Q: The target is a DUF6974 domain-containing protein from Alphaproteobacteria, and the binder is a nanobody. Both chains are numbered sequentially from their first residue.
Target sequence: MTKLMNVTIQTFKTENEMELSISRWDGVKDQFMPLFRDAGLVRYSTSKVWNREGQFQLLHVFEYRDQEAAEACIPIWQKIETKWKEKIENVTSGYRGVLIDQFNFDHHHH
Starting nanobody: DVQLVESGGGLVQPGGSLRLSCAASESISNFPYMAWYRQGPGEQRELVAVITRSGRQIYADSVKGRFTISRDNAKNMVYLLMSNLRPEDTAVYYCNRDENAPWGQGTQVTVSS

Predicted structure:
């Protein structure tokens, strides 16, 4: 059961920069997955935003076991950002919420 | 400005143990986490272990089962107990509370026969 949700919209100046960001994550993600699992990241999904014409945006949804799990993930995210000298310019906007209801209609896990 | 001083490194044979210490100049109790990192020769600094404010511990796969991170808030200390050391654990070890915060000098750990 997920207790904390974080939704982040990441906006890039160009499509190429957005695609580079996706490629960078894809190239390192397996290295960090065990750390995220132990820290309490329950689910992470990334989507390309399709209904904002002229904008290049990724929608990130993080489901953390609780606030402490979110805090434990901070150094992991920070370490990932240090993998590249050249930073991709972007603007982020986010919301954090406490999960009060959730249903999974594709799977039943007890 | 929080200053961090690492100590306890040294030369040790494979299979040996060391306890590293990190002394903070200010209270560490309010930081969301403290962490140990290491940097081997010619390598990027890598995350080794994390301890959260409440004491939850997270480890890199390469050290899991061999290293233990702990903290003593009353003494403003963070520790890394390293056991069953291997040559690939050779590195300068650093503690920090934020990748973007100033780094200390670190403490050298060398595992060699």
């Amino acid at each position: 059961m997920t207790k904390l949700m974080n939704v982040t919209i990441q906006t890039f100046k160009t499509e190429n920069e957005m695609e580079l960001s996706i490629s960078r994550w894809d190239g390192v993600k397996d290295q960090f997955m065990p750390l995220f699992r132990d820290a309490g990241l329950v689910r992470y999904s990334t989507s390309k935003v399709w209904n904002r014409e002229g904008q290049f945006q990724l929608l990130h949804v993080f489901e953390y076991r609780d606030q402490e799990a979110a805090e434990a993930c901070i150094p992991i995210w920070q370490k990932i950002e240090t993998k590249w000298k050249e930073k991709i310019e972007n603007v982020t906007s986010g919301y954090r919420g406490v999960l009060i209801d959730q249903f999974n209609f594709d799977h039943h896990h007890h | 400005d929080v200053q961090l001083v690492e100590s306890g490194g040294g030369l040790v044979q494979p299979g040996g143990s060391l306890r590293l210490s990190c002394a903070a100049s200010e209270s560490i109790s309010n930081f969301p986490y403290m962490a140990w990192y290491r940097q081997g020769p010619g390598e990027q600094r890598e995350l080794v272990a994390v301890i959260t404010r409440s004491g939850r511990q997270i480890y890199a796969d390469s050290v899991k089962g061999r290293f233990t991170i702990s903290r003593d808030n009353a003494k403003n200390m963070v520790y890394l107990l390293m056991s069953n050391l291997r040559p690939e654990d050779t590195a300068v070890y650093y503690c920090n509370r934020d990748e973007n915060a100033p780094w200390g000098q670190g403490t050298q750990v060398t595992v060699s026969s």
How does the starting design sit?

A: In the model, it lies across two target helices. CDR1 puts P32 on target E71 and Y33 on I74 and P75, with a hydrogen bond from Y33 to Q78. CDR2 covers the middle: T52 and S54 bond to target E68, R53 forms a salt bridge with E71, and I58 rests on D38 and A39. In CDR3, E99 pairs with target K79. Framework residues help at the edges, including K64, which forms a salt bridge with D38. The poses and the binding changes alike are computed, by a model that scores predicted interfaces, and nothing here is measured.

Q: The first round pairs two mutations, P32N in CDR1 and Y59F in CDR2. P32 sits against target E71, while Y59 only grazes L35 and D38. What happens?

A: A large predicted loss, so the starting design stays the best design so far. The model no longer places either new residue reliably. The old contacts are too modest to explain a drop of this size, and the pair can't be separated.

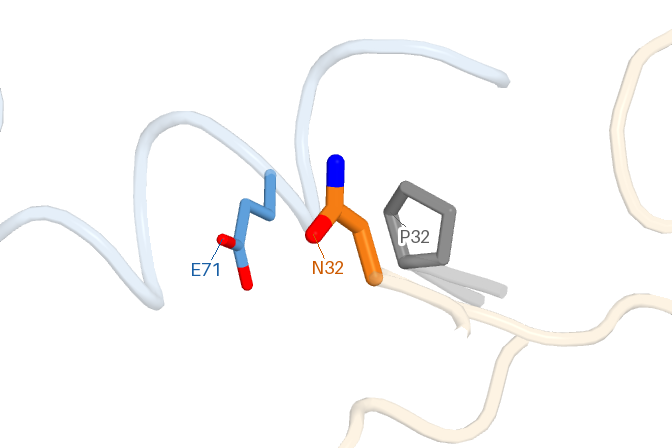
Close-up of P32N, with the old side chain in gray, the new one in orange and target residue E71 in blue. In every panel, a dashed line is a polar contact in that particular model; the text follows the consensus of the predictions, so the two can differ.

Q: Next is Y33F alone. Y33 packs on target I74 and P75 and hydrogen-bonds to Q78, and this mutation removes only the hydroxyl.

A: This is a predicted gain, and Y33F is carried forward. F33 keeps its packing on I74 and P75 but gives up the bond to Q78. Probably the plain aromatic ring suits this greasy spot better than one with a polar group to bury.

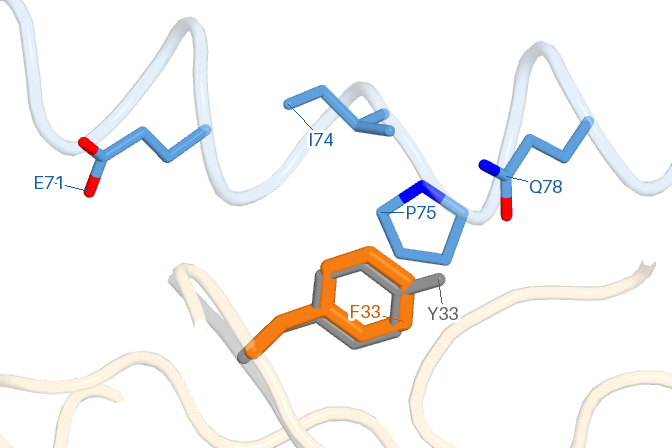
Close-up of Y33F near target residues E71, I74, P75 and Q78.

Q: Now V50M and R56S, both in CDR2. V50 packs on target P75. R56 bonds to the backbone of D38 and A39, packs on A39 and E68, and sits near the like-charged R65.

A: The prediction is a large loss, and the best design so far is unchanged. Neither new side chain gets a dependable position. Serine is too short to replace arginine's reach, which may contribute, but the longer methionine could equally be at fault.

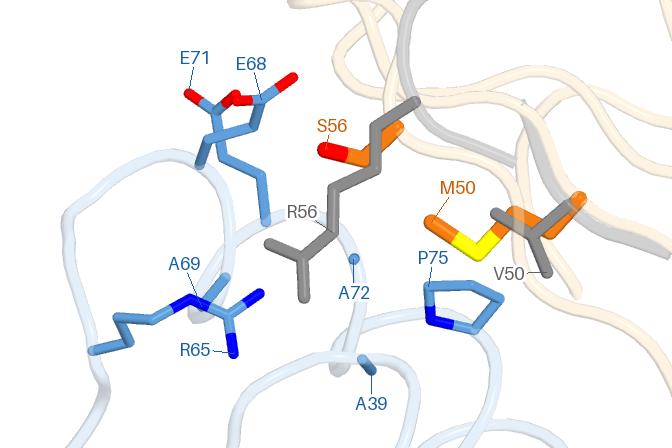
Close-up of V50M and R56S, laid onto the earlier design's pose, with target residues A39, R65, E68, A69, E71, A72 and P75.

Q: The following round combines P32K with T52L. P32 still rests on target E71, and T52 hydrogen-bonds to E68 while packing on E68 and A72.

A: Again the predicted loss is large, and neither mutation is kept. The model can't settle the new residues against the target. Leucine can't make a side-chain hydrogen bond to E68 as threonine does, a plausible reason, though the round doesn't isolate it from P32K.

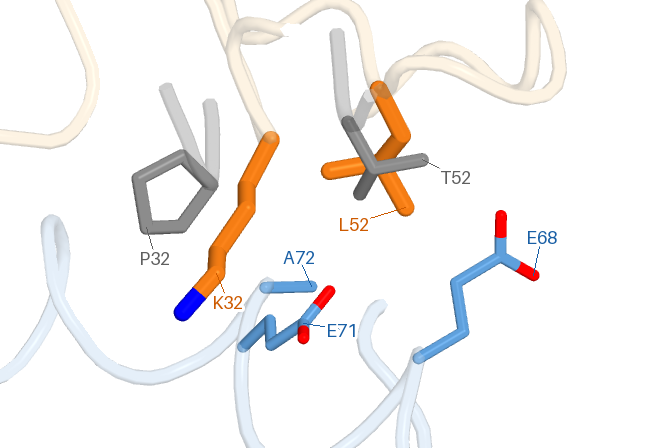
Close-up of P32K and T52L near target residues E68, E71 and A72.

Q: What about R53P with I58L? R53 holds a salt bridge with target E71, and I58 packs on D38 and A39.

A: Both are dropped after a large predicted loss, with no trustworthy placement for either residue. Proline has no charge to pair with E71, which likely hurts. The change from isoleucine to leucine is subtler, but it can't be cleared.

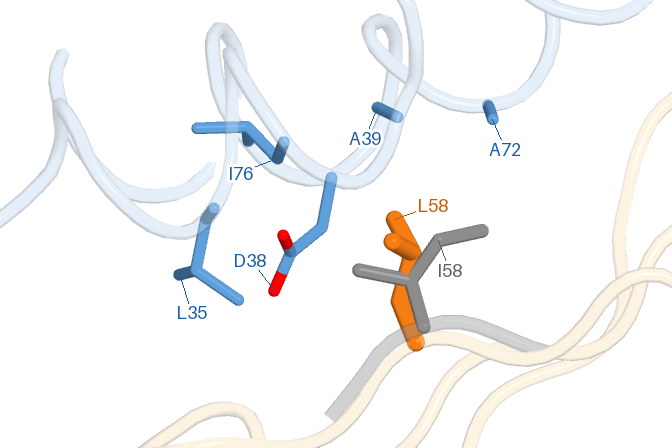
Close-up of I58L near target residues L35, D38, A39, A72 and I76.

Q: P32K returns, this time with D98S in CDR3. P32 touches target E71, and D98 hydrogen-bonds to Q78.

A: Here the model predicts a gain, and both mutations join Y33F in the best design so far. K32 still packs on E71, and S98 still bonds to Q78. Nearby, R56 gives up its contacts with D38 and A39 for salt bridges with target D66 and E68, and S54 adds a backbone hydrogen bond to E68. The pair makes the binder more positive facing an acidic stretch of the target, which may be why it helps, but the credit is shared.

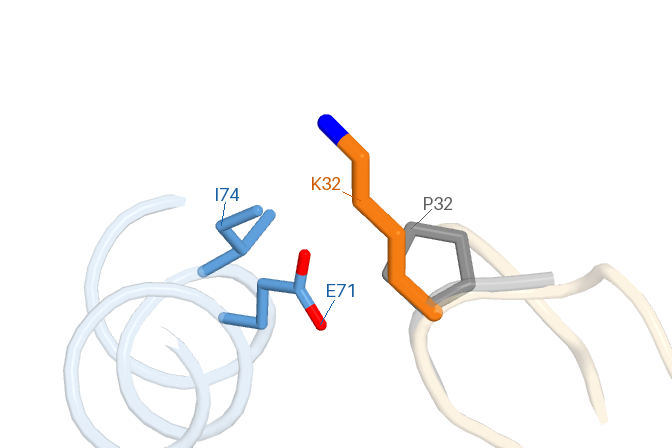
Close-up of P32K near target residues E71 and I74.

Q: Next come S54D and E99D. S54 bonds to target E68 through both side chain and backbone. E99 has a salt bridge with K79, a backbone bond to Q78, and packing on Q78, K79 and T82.

A: A large predicted loss, and the best design so far stands. Neither aspartate is placed with any certainty. D54 would bring a negative charge towards the negative E68, a likely problem, though the shorter acid at 99 may matter too.

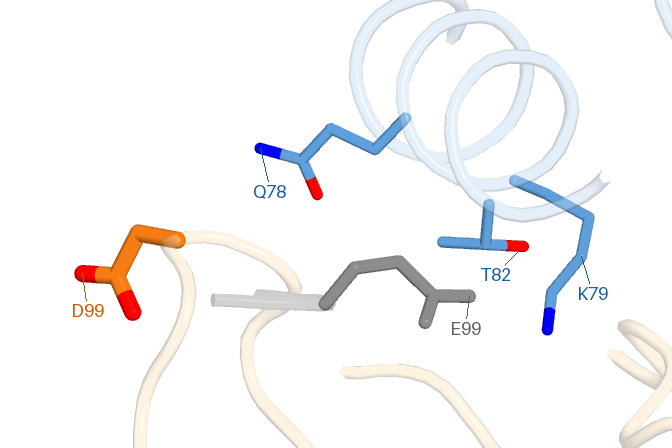
Close-up of E99D, laid onto the earlier design's pose, with target residues Q78, K79 and T82.

Q: The same two positions now take positive charges, S54R and E99K. The old contacts are as before: S54 on target E68, E99 on Q78, K79 and T82.

A: The model scores this as a large loss too, so neither is kept. R54 packs on E68 without the old hydrogen bonds. K99 packs on Q78 and finds a new salt bridge with target E81, but its links to K79 and T82 are gone, as is its backbone bond to Q78. Elsewhere, R56 regains a bond to the A39 backbone and Y37 loses its packing on K79. Putting lysine where E99 met K79 swaps attraction for like charge, the likeliest weakness, although S54R changes alongside it.

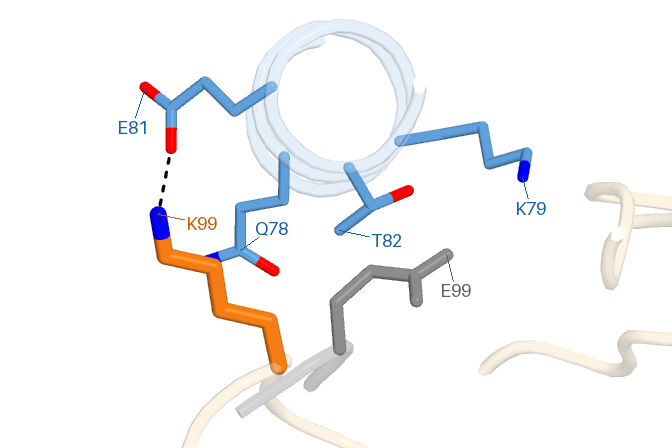
Close-up of E99K near target residues Q78, K79, E81 and T82.

Q: How do F33L and T52P fare together? F33 packs on target I74 and P75, and T52 bonds to E68 and packs on E68 and A72.

A: Badly: a large predicted loss, with both residues left without a clear position. Leucine is greasy but has no aromatic ring, and proline can't replace threonine's side-chain hydrogen bond. Either could be responsible.

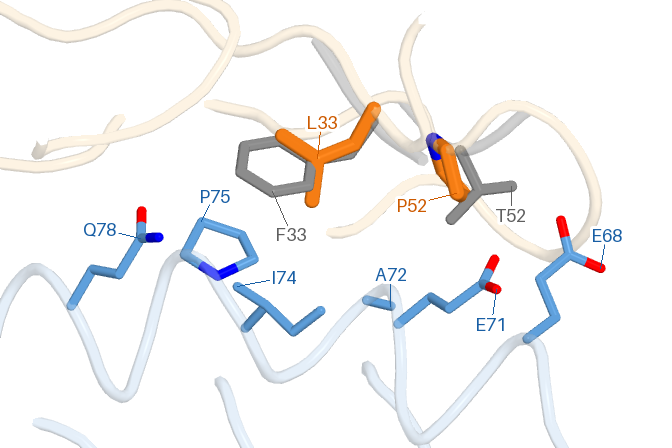
Close-up of F33L and T52P, laid onto the earlier design's pose, with target residues E68, E71, A72, I74, P75 and Q78.

Q: The next round is S54K with R56L. S54 makes its two kinds of hydrogen bond to target E68. R56 has salt bridges with D66 and E68 and packs on E68, but lies near the positive R65.

A: It brings a predicted gain, and both mutations are carried forward. K54 makes only slight contact with E68, while L56 packs on E68 and gains a backbone hydrogen bond to it. The contact list alone looks no richer. One possible reason is that the positive charge moves to 54, near E68, while 56 no longer crowds R65 with like charge. The two effects aren't separated here.

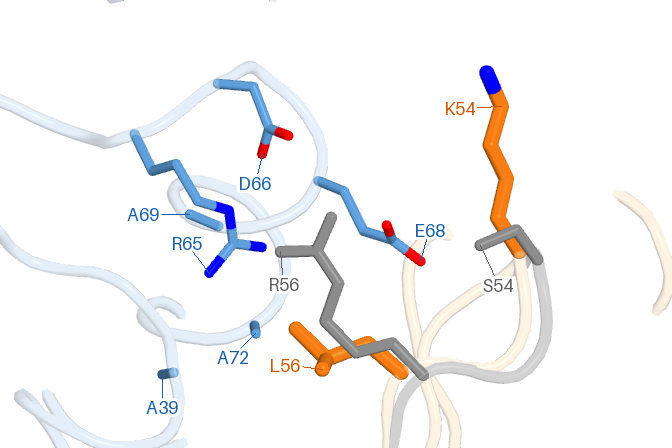
Close-up of S54K and R56L near target residues A39, R65, D66, E68, A69 and A72.

Q: Then F33V and E99W. F33 packs on target I74 and P75, and E99 keeps its salt bridge with K79 and its contacts with Q78 and T82.

A: The result is a large predicted loss, and the best design so far holds. V33 now packs on A72 instead, W99 packs on I74 and Q78, and L56 loses its backbone bond to E68. Tryptophan has no charge to offer K79, which probably costs something, as may the smaller, ringless valine.

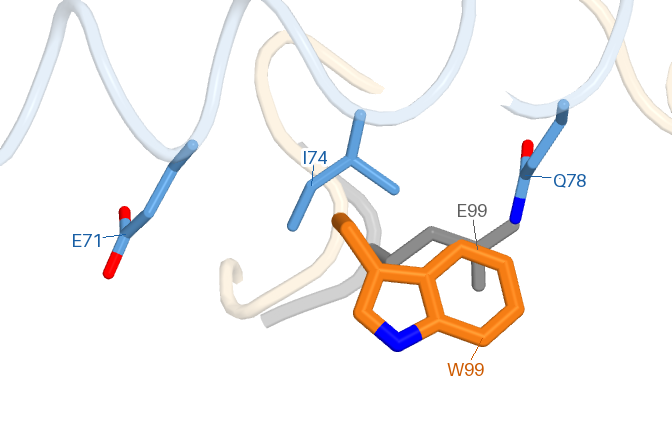
Close-up of E99W, with the old binder laid onto the new pose, near target residues E71, I74 and Q78.

Q: F33L comes back, now with R53K. F33 sits on target I74 and P75, and R53 pairs with E71.

A: Another large predicted loss, and neither new residue is placed reliably. Lysine keeps the positive charge at 53, so losing the ring at 33 is a reasonable suspect. Still, lysine may not stand in fully for arginine.

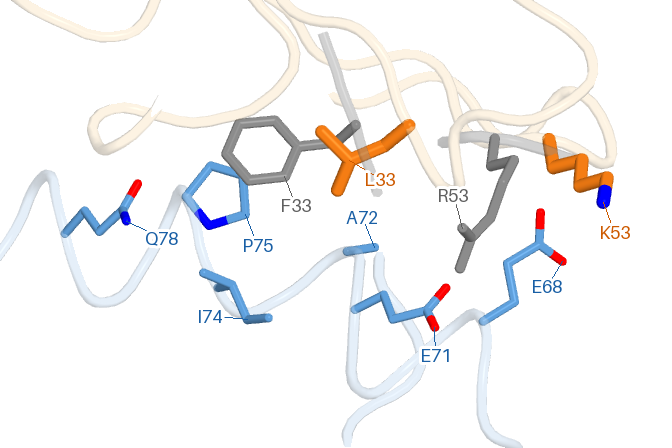
Close-up of F33L and R53K near target residues E68, E71, A72, I74, P75 and Q78.

Q: K54S is a single mutation that puts serine back at 54, where K54 only brushes target E68.

A: That one change gives a large predicted loss, so K54 stays. S54 does recover a hydrogen bond to E68, yet the design scores far worse. Lysine's positive charge near the acidic E68 may be worth more than that bond, at least with L56 alongside.

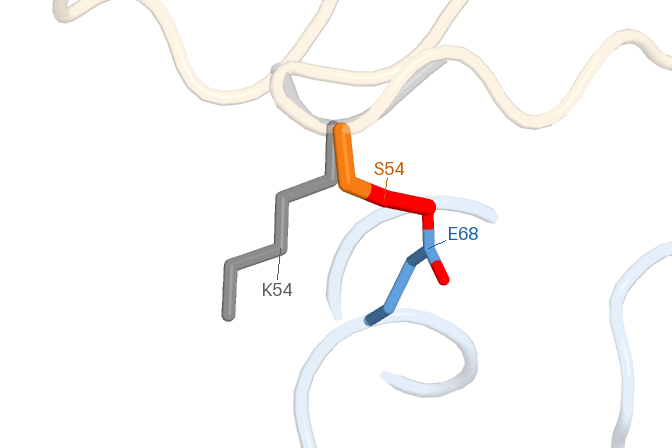
Close-up of K54S near target residue E68.

Q: What does I58K do on its own? I58 packs on target D38, A39 and I76.

A: It causes a large predicted loss, and K58 has no reliable position. D38 might seem to welcome a lysine, but a charged side chain probably suits the greasy surface of A39 and I76 poorly.

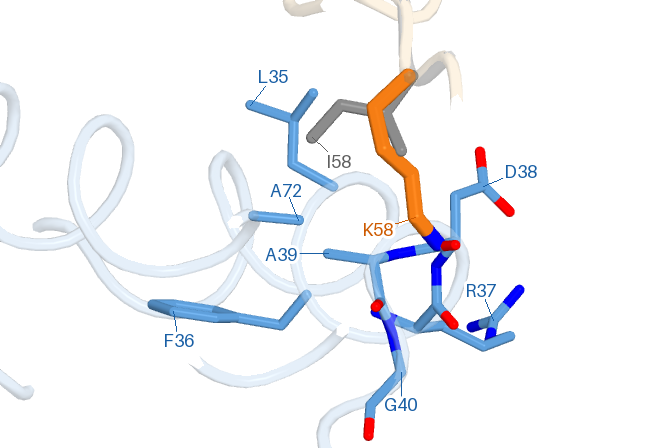
Close-up of I58K, laid onto the earlier design's pose, with target residues L35, F36, R37, D38, A39, G40 and A72.

Q: And Y59W, where Y59 makes only faint contact with target L35 and D38?

A: A predicted loss, though a smaller one than most, and Y59 remains. W59 has the same faint contacts as before, so they don't explain the result.

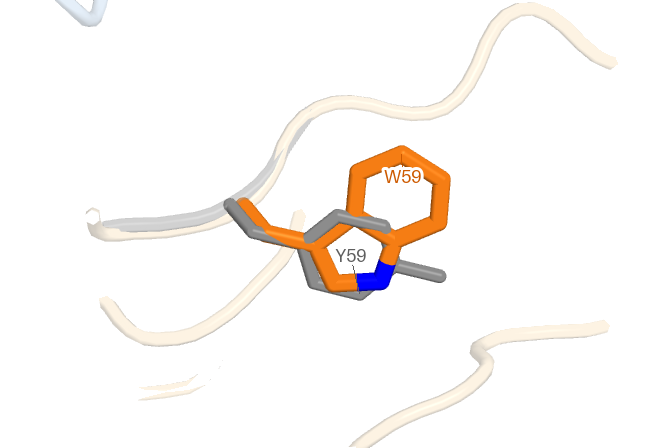
Close-up of Y59W, where no target residue is close enough to be drawn.

Q: K54E reverses the charge at 54, beside target E68.

A: The predicted loss is large, and the model can't position E54 with confidence. Two negative charges would face each other here, which likely explains the drop.

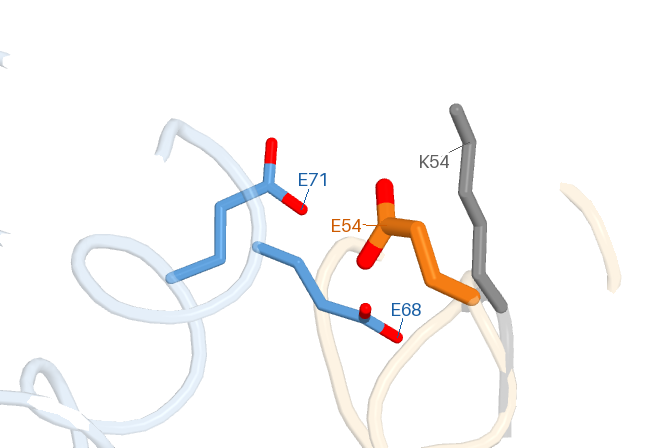
Close-up of K54E, laid onto the earlier design's pose, with target residues E68 and E71.

Q: Now E99Q, which keeps nearly the same size but removes the charge. E99 has its salt bridge with target K79, its backbone bond to Q78, and packing on Q78, K79 and T82.

A: This is a predicted loss, plain rather than large, and E99 is kept. Q99 holds the backbone bond and the packing on Q78 and T82, but loses K79. The binder's E46 picks up a salt bridge with K79, apparently without making up the difference. Neutral glutamine can't form that charge pair itself.

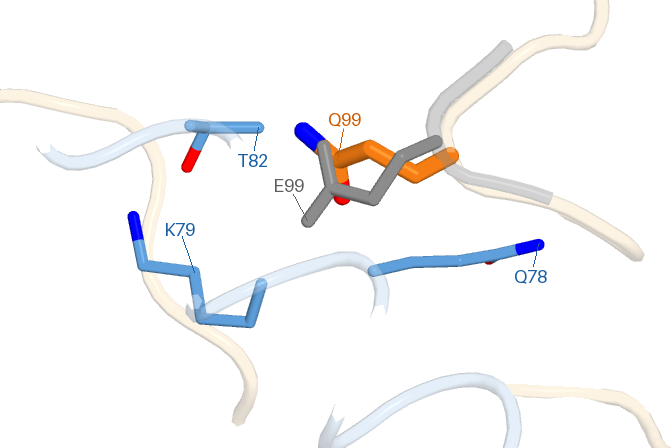
Close-up of E99Q near target residues Q78, K79 and T82.

Q: So which design comes out best overall?

A: The one carrying P32K, Y33F, S54K, R56L and D98S. It is a large predicted gain over the start, with a moderately confident interface.
Final nanobody: DVQLVESGGGLVQPGGSLRLSCAASESISNFKFMAWYRQGPGEQRELVAVITRKGLQIYADSVKGRFTISRDNAKNMVYLLMSNLRPEDTAVYYCNRSENAPWGQGTQVTVSS

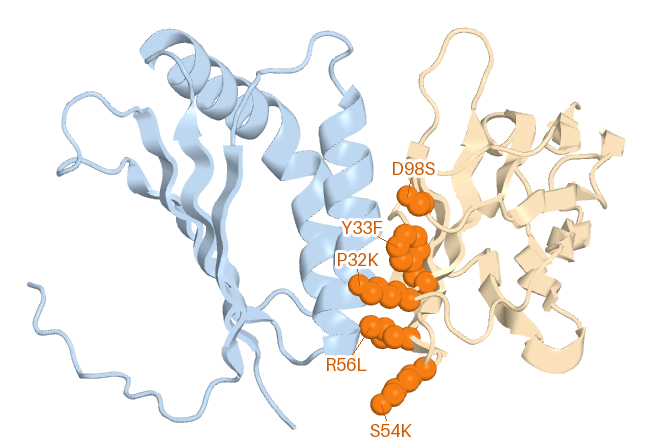
The whole final complex, with the target in pale blue, the binder in pale orange, and the side chains that differ from the start as orange spheres.

Q: What does this target want from a binder?

A: The predictions favor a flat aromatic at 33, over target I74 and P75. Phenylalanine beats tyrosine there, and leucine and valine appear only in losing pairs. They favor an acid at 99 to meet K79. Glutamine alone is worse, and aspartate, lysine and tryptophan all lose in company, so glutamate's length may matter as well as its charge.

Around the acidic E68 and E71, they favor positive charge. With L56 in place, K54 beats both serine and glutamate in single mutations. R53 pairs with E71, and its replacements lose, though never tested alone. K32 wins only alongside S98, and leucine at 56 only alongside K54, so those credits stay shared.

At 58, the predictions favor isoleucine over lysine, and leucine is unproven. T52 and V50 look worth keeping, on the weaker evidence of paired losses. Y59 is best left alone, even though its contacts don't say why. R45, L47, D61 and K64 also touch the target but are never varied, so their value is untested.

What to avoid is negative charge at 54, lost charge at 99, and a charged side chain at 58. Contact counting is also a poor guide: Y33F and K54 both give up hydrogen bonds, and both are predicted to do better without them.